# Antibody variants against UhpA

The target is the transcriptional regulatory protein UhpA from an unclassified Janthinobacterium (residues unprefixed): MLARDPQAPAVAAPMLQQLFDLTQAEAQVAQALAQGSAIDSIATGASVSINTVKTHLHHIYDKTGTARQGELIALIHQSSGGAAWPIPH

The starting antibody Fv (heavy chain H:, light chain L:, each numbered sequentially): VH: EVQLVESGAEVKKPGSSVKVSCKASGGTFNRYAFSWVRQAPGQGLEWMGGIIPFFGTANYAQKFQGRVTITADRSTSTVYMELSGLRSEDTAVYYCARARIVYRGWELDLWGRGTLVTVSS VL: QSVLTQPPSASGTPGQRVTISCSGSSSNIGRYSVYWYQQLPGTAPKLLIYRNNKRPSGVPDRFSGSKSGTSASLAISGLRSEDEADYYCATADRSSRTVVFGGGTKLTVL

Structure prediction before any mutation:
Amino acid sequence: MLARDPQAPAVAAPMLQQLFDLTQAEAQVAQALAQGSAIDSIATGASVSINTVKTHLHHIYDKTGTARQGELIALIHQSSGGAAWPIPH
Amino acid sequence: EVQLVESGAEVKKPGSSVKVSCKASGGTFNRYAFSWVRQAPGQGLEWMGGIIPFFGTANYAQKFQGRVTITADRSTSTVYMELSGLRSEDTAVYYCARARIVYRGWELDLWGRGTLVTVSS
Amino acid sequence: QSVLTQPPSASGTPGQRVTISCSGSSSNIGRYSVYWYQQLPGTAPKLLIYRNNKRPSGVPDRFSGSKSGTSASLAISGLRSEDEADYYCATADRSSRTVVFGGGTKLTVL
Repeated sequence: MLARDPQAPAVAAPMLQQLFDLTQAEAQVAQALAQGSAIDSIATGASVSINTVKTHLHHIYDKTGTARQGELIALIHQSSGGAAWPIPH
Repeated sequence: EVQLVESGAEVKKPGSSVKVSCKASGGTFNRYAFSWVRQAPGQGLEWMGGIIPFFGTANYAQKFQGRVTITADRSTSTVYMELSGLRSEDTAVYYCARARIVYRGWELDLWGRGTLVTVSS
Repeated sequence: QSVLTQPPSASGTPGQRVTISCSGSSSNIGRYSVYWYQQLPGTAPKLLIYRNNKRPSGVPDRFSGSKSGTSASLAISGLRSEDEADYYCATADRSSRTVVFGGGTKLTVL
């Protein structure tokens, strides 16, 4: 397994913006999910509704080609490790 | 307009090398992976390899391992493919194509016009 | 020899429905999304279907894709003369850690 340490460099959010064309808000949601935060904690921490976070998540799924949270988390960890093109594990 | 502009056609002798360029214009270079795909006359598409310029990591089809080198220059938004030890069966059109980096899939949503490389003595 | 197997040719008459199969394995189609490309004579390939069954903007809805198990299928309904082209399936392959294309299907509209 080539997953990066969860304490790896904070480049994850700016990297996610560049790699997946995420907005800053979307990248922060994606990063928080990859770090283990629940959706309601993300909403509270960002002072937005749960529906706003779910809207971001819909856009994140579309932009990353994922359909559920586990796929997104796997993709983010692979990308942080310089994911092997073209085949993720 | 977003497009991939490949270098011009080349005629090469057996045993030599060719380096084809592919310049991406009108779009963000770093969010894409790039593939090189070739097509011999009357034949199908054959994936040669690809690169993620953001990471600089390249991967090659086993058939071409050791003969092909794919590189990227992020400052000029250009991807290169160099094929060495050319033989007559390397005569083909060489396409560059881009894909959004996505989970367990990639759509080559933009293709260059192709570069004809002819290998003859 | 292609890792993904397509019939080398297919044909139909205008208005008919034609399907083109793409047969793979658990290391490719069974694991990853399938893409279809159309190549009109003398031109570069063009993305026709992505992520098994989605159409890019500008591709008519008479083109559809599906995937079941280790096989995929492209269907063209309401066949037209301009559909005469070569069609390629593609996906990733875990065993070789590469992208693989099918051998292509030459579609003739009679």

All structures and binding outcomes here are computed predictions, with no experiment behind them.

## The heavy-chain loops and their light-chain neighbours

Variant 1 makes H:Gly50Leu, H:Phe54Met, H:Ile101Phe and H:Arg104Ile in the starting design, the initial baseline. H:Phe54 rests against Met15, Gln18 and Leu19, while H:Arg104 lies on Pro88 and hydrogen-bonds to the His89 backbone. H:Gly50 only grazes Trp85, as H:Ile101 does Leu19 and Phe20. The set is predicted to weaken binding greatly. No reliable pose emerges, and no single mutation can be blamed.

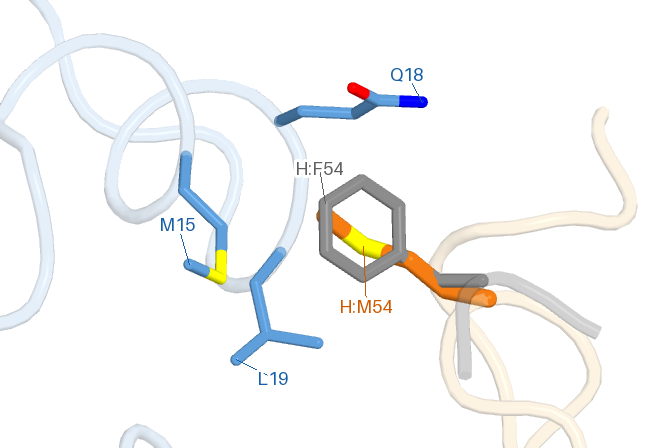
H:Phe54Met, with the old side chain in gray, the new one in orange, and target residues Met15, Gln18 and Leu19 in blue. These views use one predicted model apiece and draw its polar contacts as dashes; some don't hold up in repeat predictions, and the text doesn't count them.

Variant 2 is H:Tyr103Met alone. This CDR-H3 tyrosine shares a backbone hydrogen bond with Thr64 and packs against Thr66, Glu71 and Leu75. Predicted binding weakens sharply, and the complex has no dependable pose. Methionine could make the same backbone bond, so the loss probably reflects the side chain: a flexible thioether is a poor substitute for a broad, rigid ring.

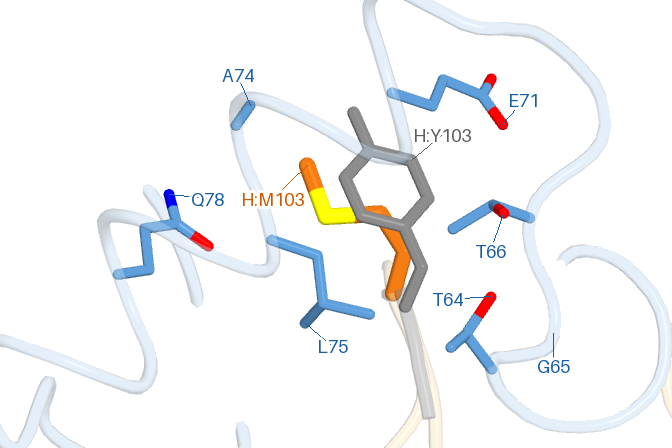
H:Tyr103Met beside target residues including Thr64, Thr66, Glu71 and Leu75.

Variant 3 combines H:Arg31Leu, H:Arg100Tyr, L:Arg97Leu and L:Thr98Tyr. H:Arg31, in CDR-H1, forms a salt bridge with Asp21. The others make glancing contacts: H:Arg100 with Phe20, Asp21 and Lys63, L:Arg97 with the target's tail between Ala84 and His89, and L:Thr98 with Ile87. Binding is predicted to be much weaker. The antibody cannot be placed with confidence; removing three arginines, two of them near Asp21, may cost too much charge complementarity.

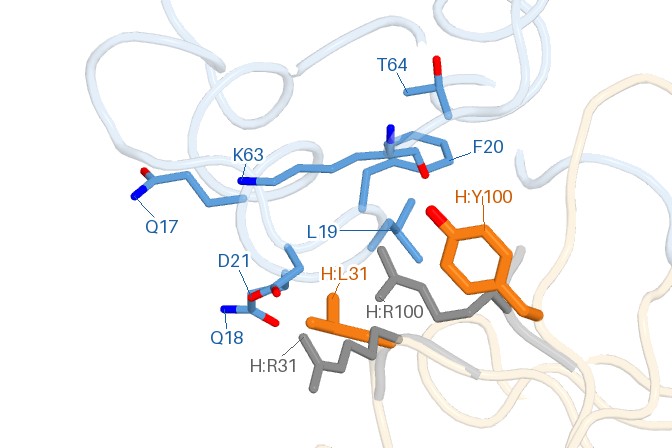
H:Arg31Leu and H:Arg100Tyr laid onto the baseline pose, near target Phe20, Asp21 and Lys63.

Variant 4 pairs H:Arg31Asn with H:Arg104Pro, replacing the partner of Asp21 and the arginine that meets Pro88 and His89. The pair is predicted to weaken binding severely, leaving no trustworthy pose. The lost salt bridge could matter, but so could a proline restricting the CDR-H3 backbone.

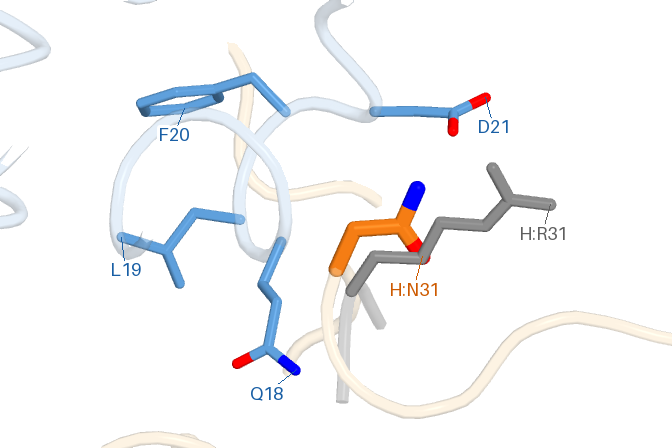
H:Arg31Asn with target Gln18, Leu19, Phe20 and Asp21.

Variant 5 carries H:Arg31His, H:Arg100Val, L:Arg51Asn and L:Asp93Leu. Both heavy-chain arginines sit by Asp21, L:Arg51 in CDR-L2 leans on Gly65, and L:Asp93 in CDR-L3 brushes Ile87. The prediction is far weaker binding. With the pose uncertain, the loss of positive charge is only a possible explanation.

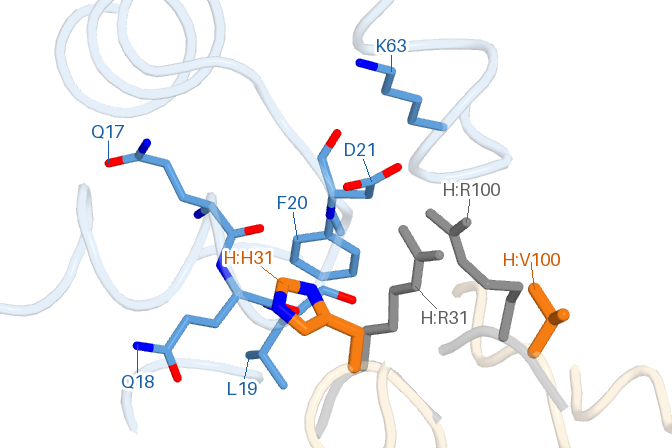
H:Arg31His and H:Arg100Val superimposed on the baseline pose, near target Phe20, Asp21 and Lys63.

Variant 6 introduces H:Phe54Trp, at the CDR-H2 contact with Met15, Gln18 and Leu19, and L:Asp93Pro, at the edge of Ile87. Together they are predicted to weaken binding. No clear pose shows why, though the larger ring may fit the target helix poorly, or proline may distort CDR-L3. The starting design remains the baseline.

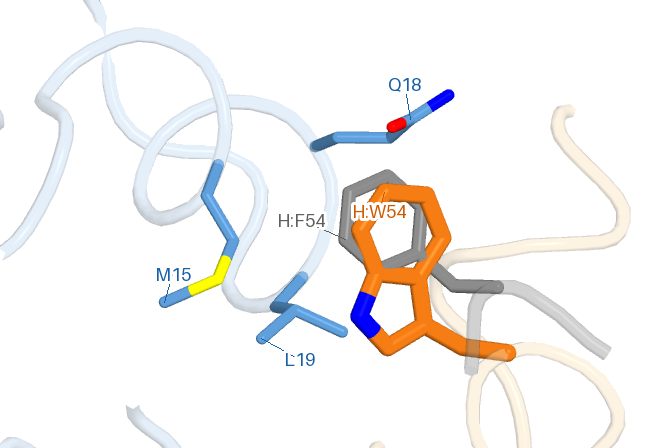
H:Phe54Trp against target Met15, Gln18 and Leu19.

## Around target Trp85 and Gly65

Variant 7 joins H:Trp106Tyr to L:Ser33Phe. The CDR-H3 tryptophan lies against Trp85 and Pro86, whereas the CDR-L1 serine has no lasting target contact. This combination is predicted to strengthen binding and becomes the baseline. H:Tyr106 keeps only the Trp85 contact, L:Phe33 settles on Gly65, and L:Arg51 gains a salt bridge with Asp62. Glycine leaves backbone exposed for a flat ring to cover, which may explain the gain, although the two mutations are not separated.

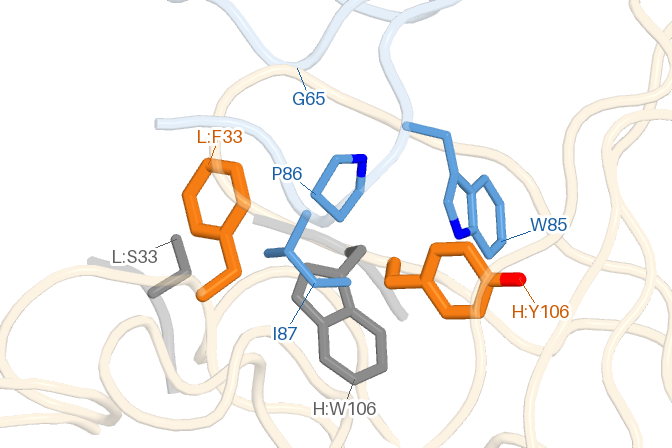
H:Trp106Tyr and L:Ser33Phe with target Gly65, Trp85, Pro86 and Ile87.

Variant 8 makes H:Ala33Gly, H:Phe55Glu, H:Asn59Phe and H:Tyr103Ser. In the baseline, H:Ala33 meets Trp85, H:Phe55 covers Met15 and Leu19, H:Asn59 touches Trp85 and Pro86, and H:Tyr103 spans Thr66, Glu71 and Leu75. Modelled binding weakens. H:Gly33 and H:Glu55 lose steady contact, H:Phe59 retains only Pro86, and H:Ile52, H:Ile101 and H:Tyr106 come away from Trp85, though L:Arg97 reaches it. H:Ser103 keeps Leu75 and the Thr64 backbone bond and adds a bond to the Gly65 backbone. That apparently cannot repay so much lost nonpolar packing.

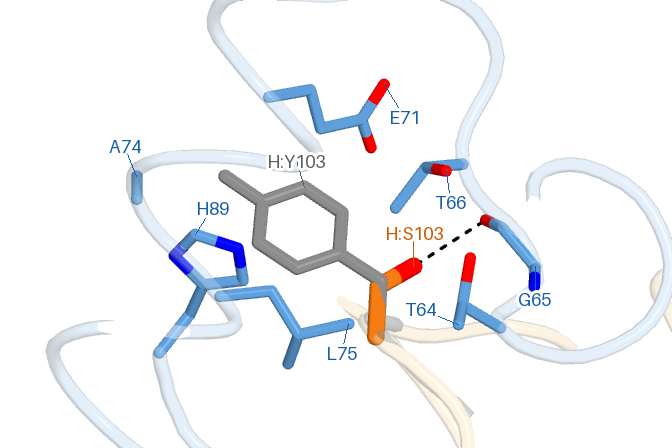
H:Tyr103Ser among target residues including Thr64, Gly65, Glu71 and Leu75.

Variant 9 comprises H:Tyr32Asp, H:Asn59Leu, H:Tyr106Lys and L:Ala92Pro. H:Tyr32 skims Asp21 and L:Ala92 skims Ile87; H:Asn59 and H:Tyr106 both contact Trp85, the former also Pro86. These mutations are predicted to weaken binding. H:Leu59 and H:Lys106 still meet Trp85, H:Lys106 and L:Pro92 pack against Ile87, and H:Tyr103 reaches Pro88, so contacts alone explain little. H:Asp32 has no steady partner and may be repelled by Asp21, while lysine may pay a desolvation cost among nonpolar residues.

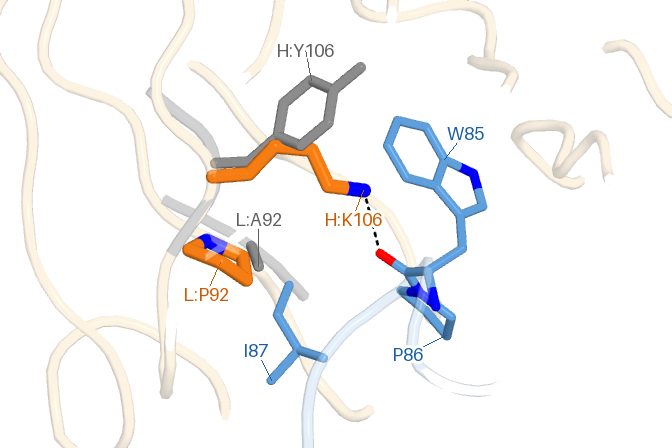
H:Tyr106Lys and L:Ala92Pro beside target Trp85, Pro86 and Ile87.

Variant 10 alters CDR-H2 with H:Ile51Pro and H:Ala58Val. The isoleucine scarcely reaches Trp85, and the alanine has no stable target contact. A large weakening of binding is predicted, with no credible pose. Since little direct contact is at stake, the cause may be structural, perhaps proline disrupting the strand that supports the loop.

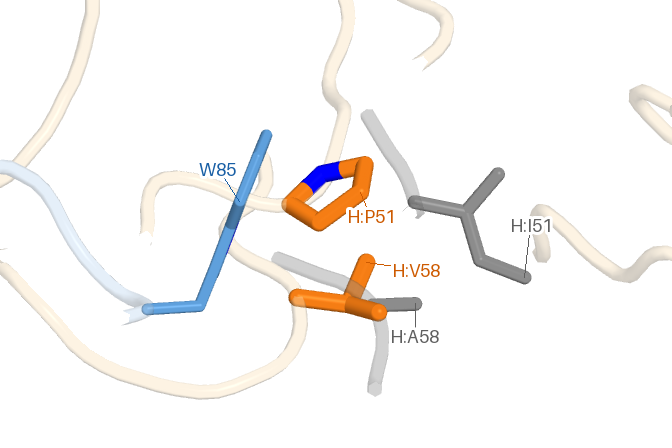
H:Ile51Pro and H:Ala58Val laid onto the baseline pose, with target Trp85.

Variant 11 tests H:Tyr106Thr, replacing a ring that sits against Trp85. Predicted binding is essentially unchanged, and the baseline keeps tyrosine. Threonine still contacts Trp85, and H:Ala99 now joins it, suggesting that this contact does not require an aromatic side chain.

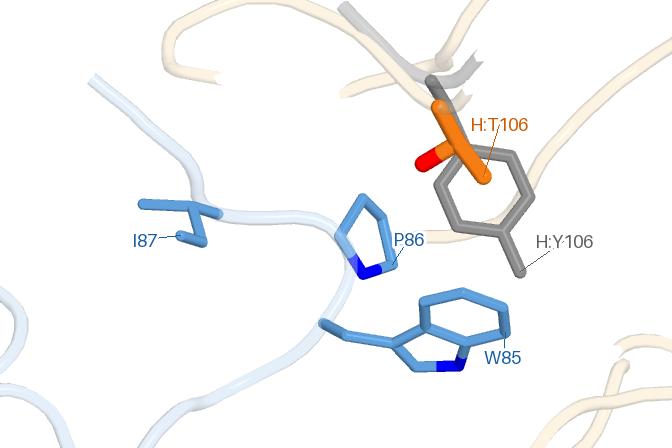
H:Tyr106Thr near target Trp85, Pro86 and Ile87.

Variant 12 isolates L:Arg51Asn. The arginine forms both a salt bridge with Asp62 and a hydrogen bond to its backbone. The mutation is predicted to weaken binding. Asparagine makes no steady contact, probably because it is too short, and it lacks the charge. Elsewhere H:Ile101 leaves Trp85, and new contacts from H:Ser35 to Trp85, H:Phe54 to Leu19 and H:Arg100 to the Lys63 backbone do not appear to compensate.

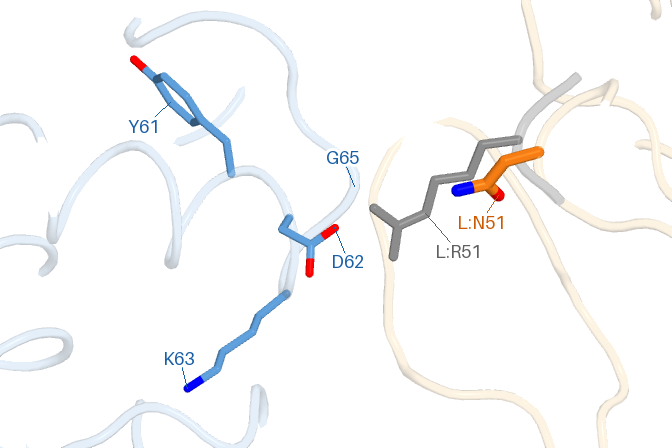
L:Arg51Asn with target Tyr61, Asp62, Lys63 and Gly65.

## CDR-H1, CDR-L1 and CDR-H3

Variant 13 brings together H:Arg31Ser, H:Tyr32Phe, H:Gly50Thr and the reversion H:Tyr106Trp. H:Arg31 pairs with Asp21 and hydrogen-bonds to the Leu22 backbone, H:Tyr32 grazes Asp21, H:Gly50 grazes Trp85, and H:Tyr106 packs against Trp85. Binding is predicted to strengthen, and all four mutations enter the baseline.

H:Trp106 covers Trp85 and Pro86, while H:Ser31 and H:Phe32 lightly touch the region around Gln18 and Asp21, and H:Thr50 has no steady contact. H:Ala33, H:Ile52 and H:Asn59 leave Trp85; H:Ile52 gains Pro86, H:Asn59 gains Ala84, and H:Ile101 gains Phe20. The benefit may come from this overall repacking. H:Arg31 is dispensable here, so its removal need not be what hurts variants 3 to 5.

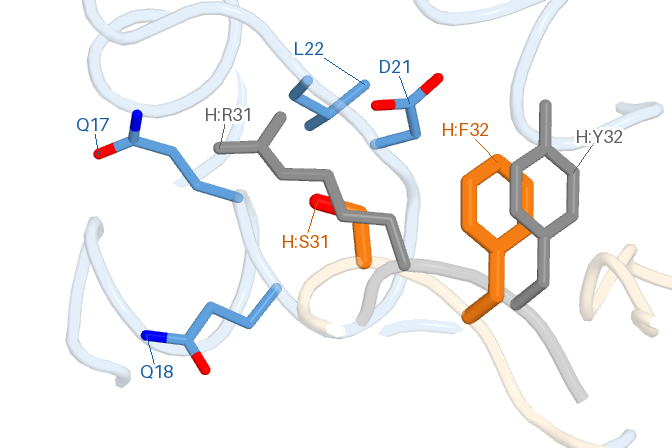
H:Arg31Ser and H:Tyr32Phe beside target Gln17, Gln18, Asp21 and Leu22.

Variant 14 changes CDR-L1 through L:Tyr32Pro and L:Phe33Ile, whose original rings rest on Ile87 and Gly65 respectively. The pair is predicted to weaken binding greatly. L:Ile33 still meets Gly65, but L:Pro32 loses contact and the pose shifts. H:Ile52 moves from Pro86 to Ser79, H:Phe55 trades Gly82 for Trp85, H:Phe54 reaches Pro86, and H:Asn59 loses Ala84. The aromatic pair may therefore help orient the whole antibody.

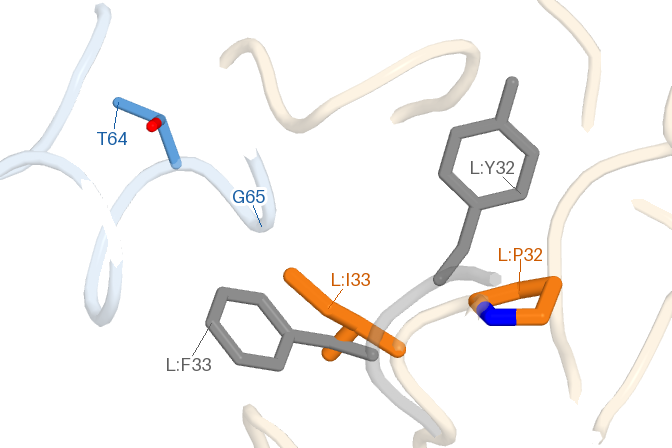
L:Tyr32Pro and L:Phe33Ile near target Thr64 and Gly65, with the baseline antibody laid onto the variant's pose.

Variant 15 is H:Ala33Leu, at a CDR-H1 position now without a regular target contact. Binding is predicted to stay about level, so alanine is retained. Leucine reaches Leu19, but H:Ile52 loses Pro86 and L:Arg31 loses a hydrogen bond to the His89 backbone. The gain and losses plausibly cancel.

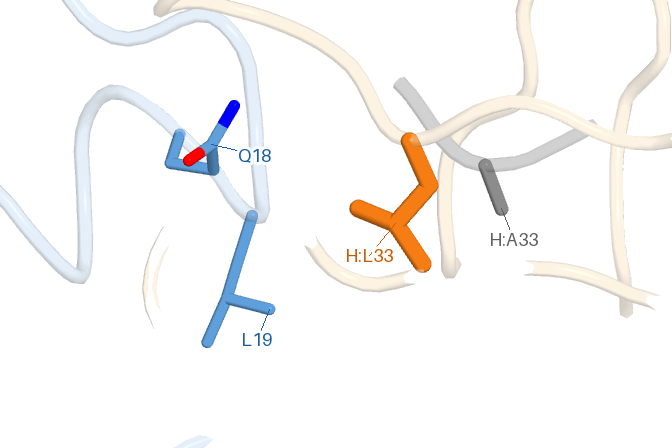
H:Ala33Leu with target Gln18 and Leu19.

Variant 16 makes H:Val102Leu in CDR-H3, where valine lies against Thr64 and Gly65. The mutation is predicted to strengthen binding and is kept. Leucine touches the same residues, perhaps fitting more closely with its longer reach. Elsewhere, H:Ser31 gains a backbone-to-backbone hydrogen bond with Gln18, L:Arg31 packs against His89, and L:Tyr32 exchanges Ile87 for a bond to the His89 backbone, while H:Tyr103 loses Leu75. Some of the benefit may thus be indirect.

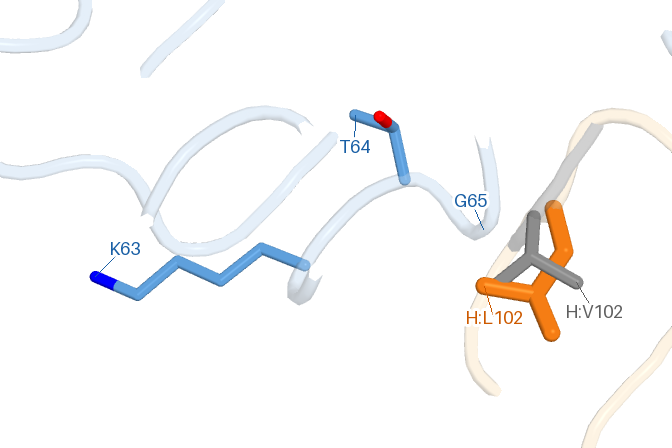
H:Val102Leu against target Lys63, Thr64 and Gly65.

## The whole interface

Variant 16 is the best design overall, with a confidently modelled interface and much stronger predicted binding than the start. It carries H:Arg31Ser, H:Tyr32Phe, H:Gly50Thr, H:Val102Leu and L:Ser33Phe.

Its sequence: VH: EVQLVESGAEVKKPGSSVKVSCKASGGTFNSFAFSWVRQAPGQGLEWMGTIIPFFGTANYAQKFQGRVTITADRSTSTVYMELSGLRSEDTAVYYCARARILYRGWELDLWGRGTLVTVSS VL: QSVLTQPPSASGTPGQRVTISCSGSSSNIGRYFVYWYQQLPGTAPKLLIYRNNKRPSGVPDRFSGSKSGTSASLAISGLRSEDEADYYCATADRSSRTVVFGGGTKLTVL

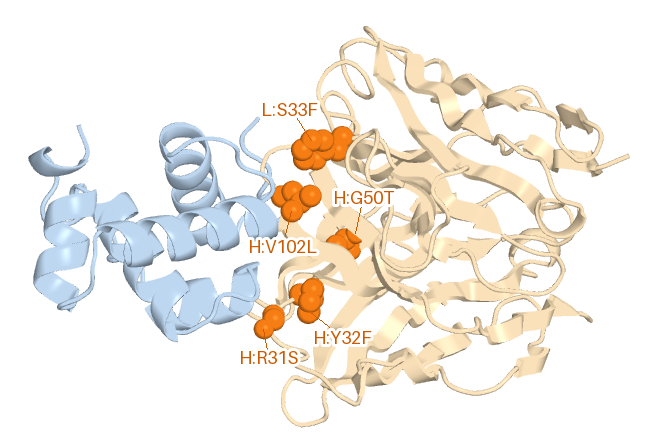
The final complex, with the target in pale blue, the antibody in pale orange, and side chains that differ from the start as orange spheres.

The predictions favor a binder that covers three target patches with nonpolar side chains and places arginines beside nearby acids. From Met15 to Asp21, H:Phe54 and H:Phe55 cover Met15 and Leu19, H:Ile101 meets Phe20, and H:Arg100 supplies the salt bridge to Asp21, with a small serine sufficient at H:31.

From Asp62 to Glu71, single mutations give the clearest evidence. They favor leucine over valine at H:102, tyrosine over methionine at H:103, and arginine over asparagine at L:51, facing Asp62. H:Arg104 adds a salt bridge to Glu71.

Along the tail from Trp85 to His89, H:Trp106 offers broad packing, though tyrosine and threonine also maintain the Trp85 contact, and L:Arg31 and L:Tyr32 hold His89. Aromatic residues at L:32 and L:33 are favored, even though the contact between L:Phe33 and Gly65 is not evident in the final model.

The predictions disfavor removing several arginines at once, stripping rings from H:55 and H:103, and putting charges against the nonpolar patches or an acid beside Asp21. Every variant that introduces proline also has weaker predicted binding. These cautions come mostly from combined mutations, so they are less certain for any one position.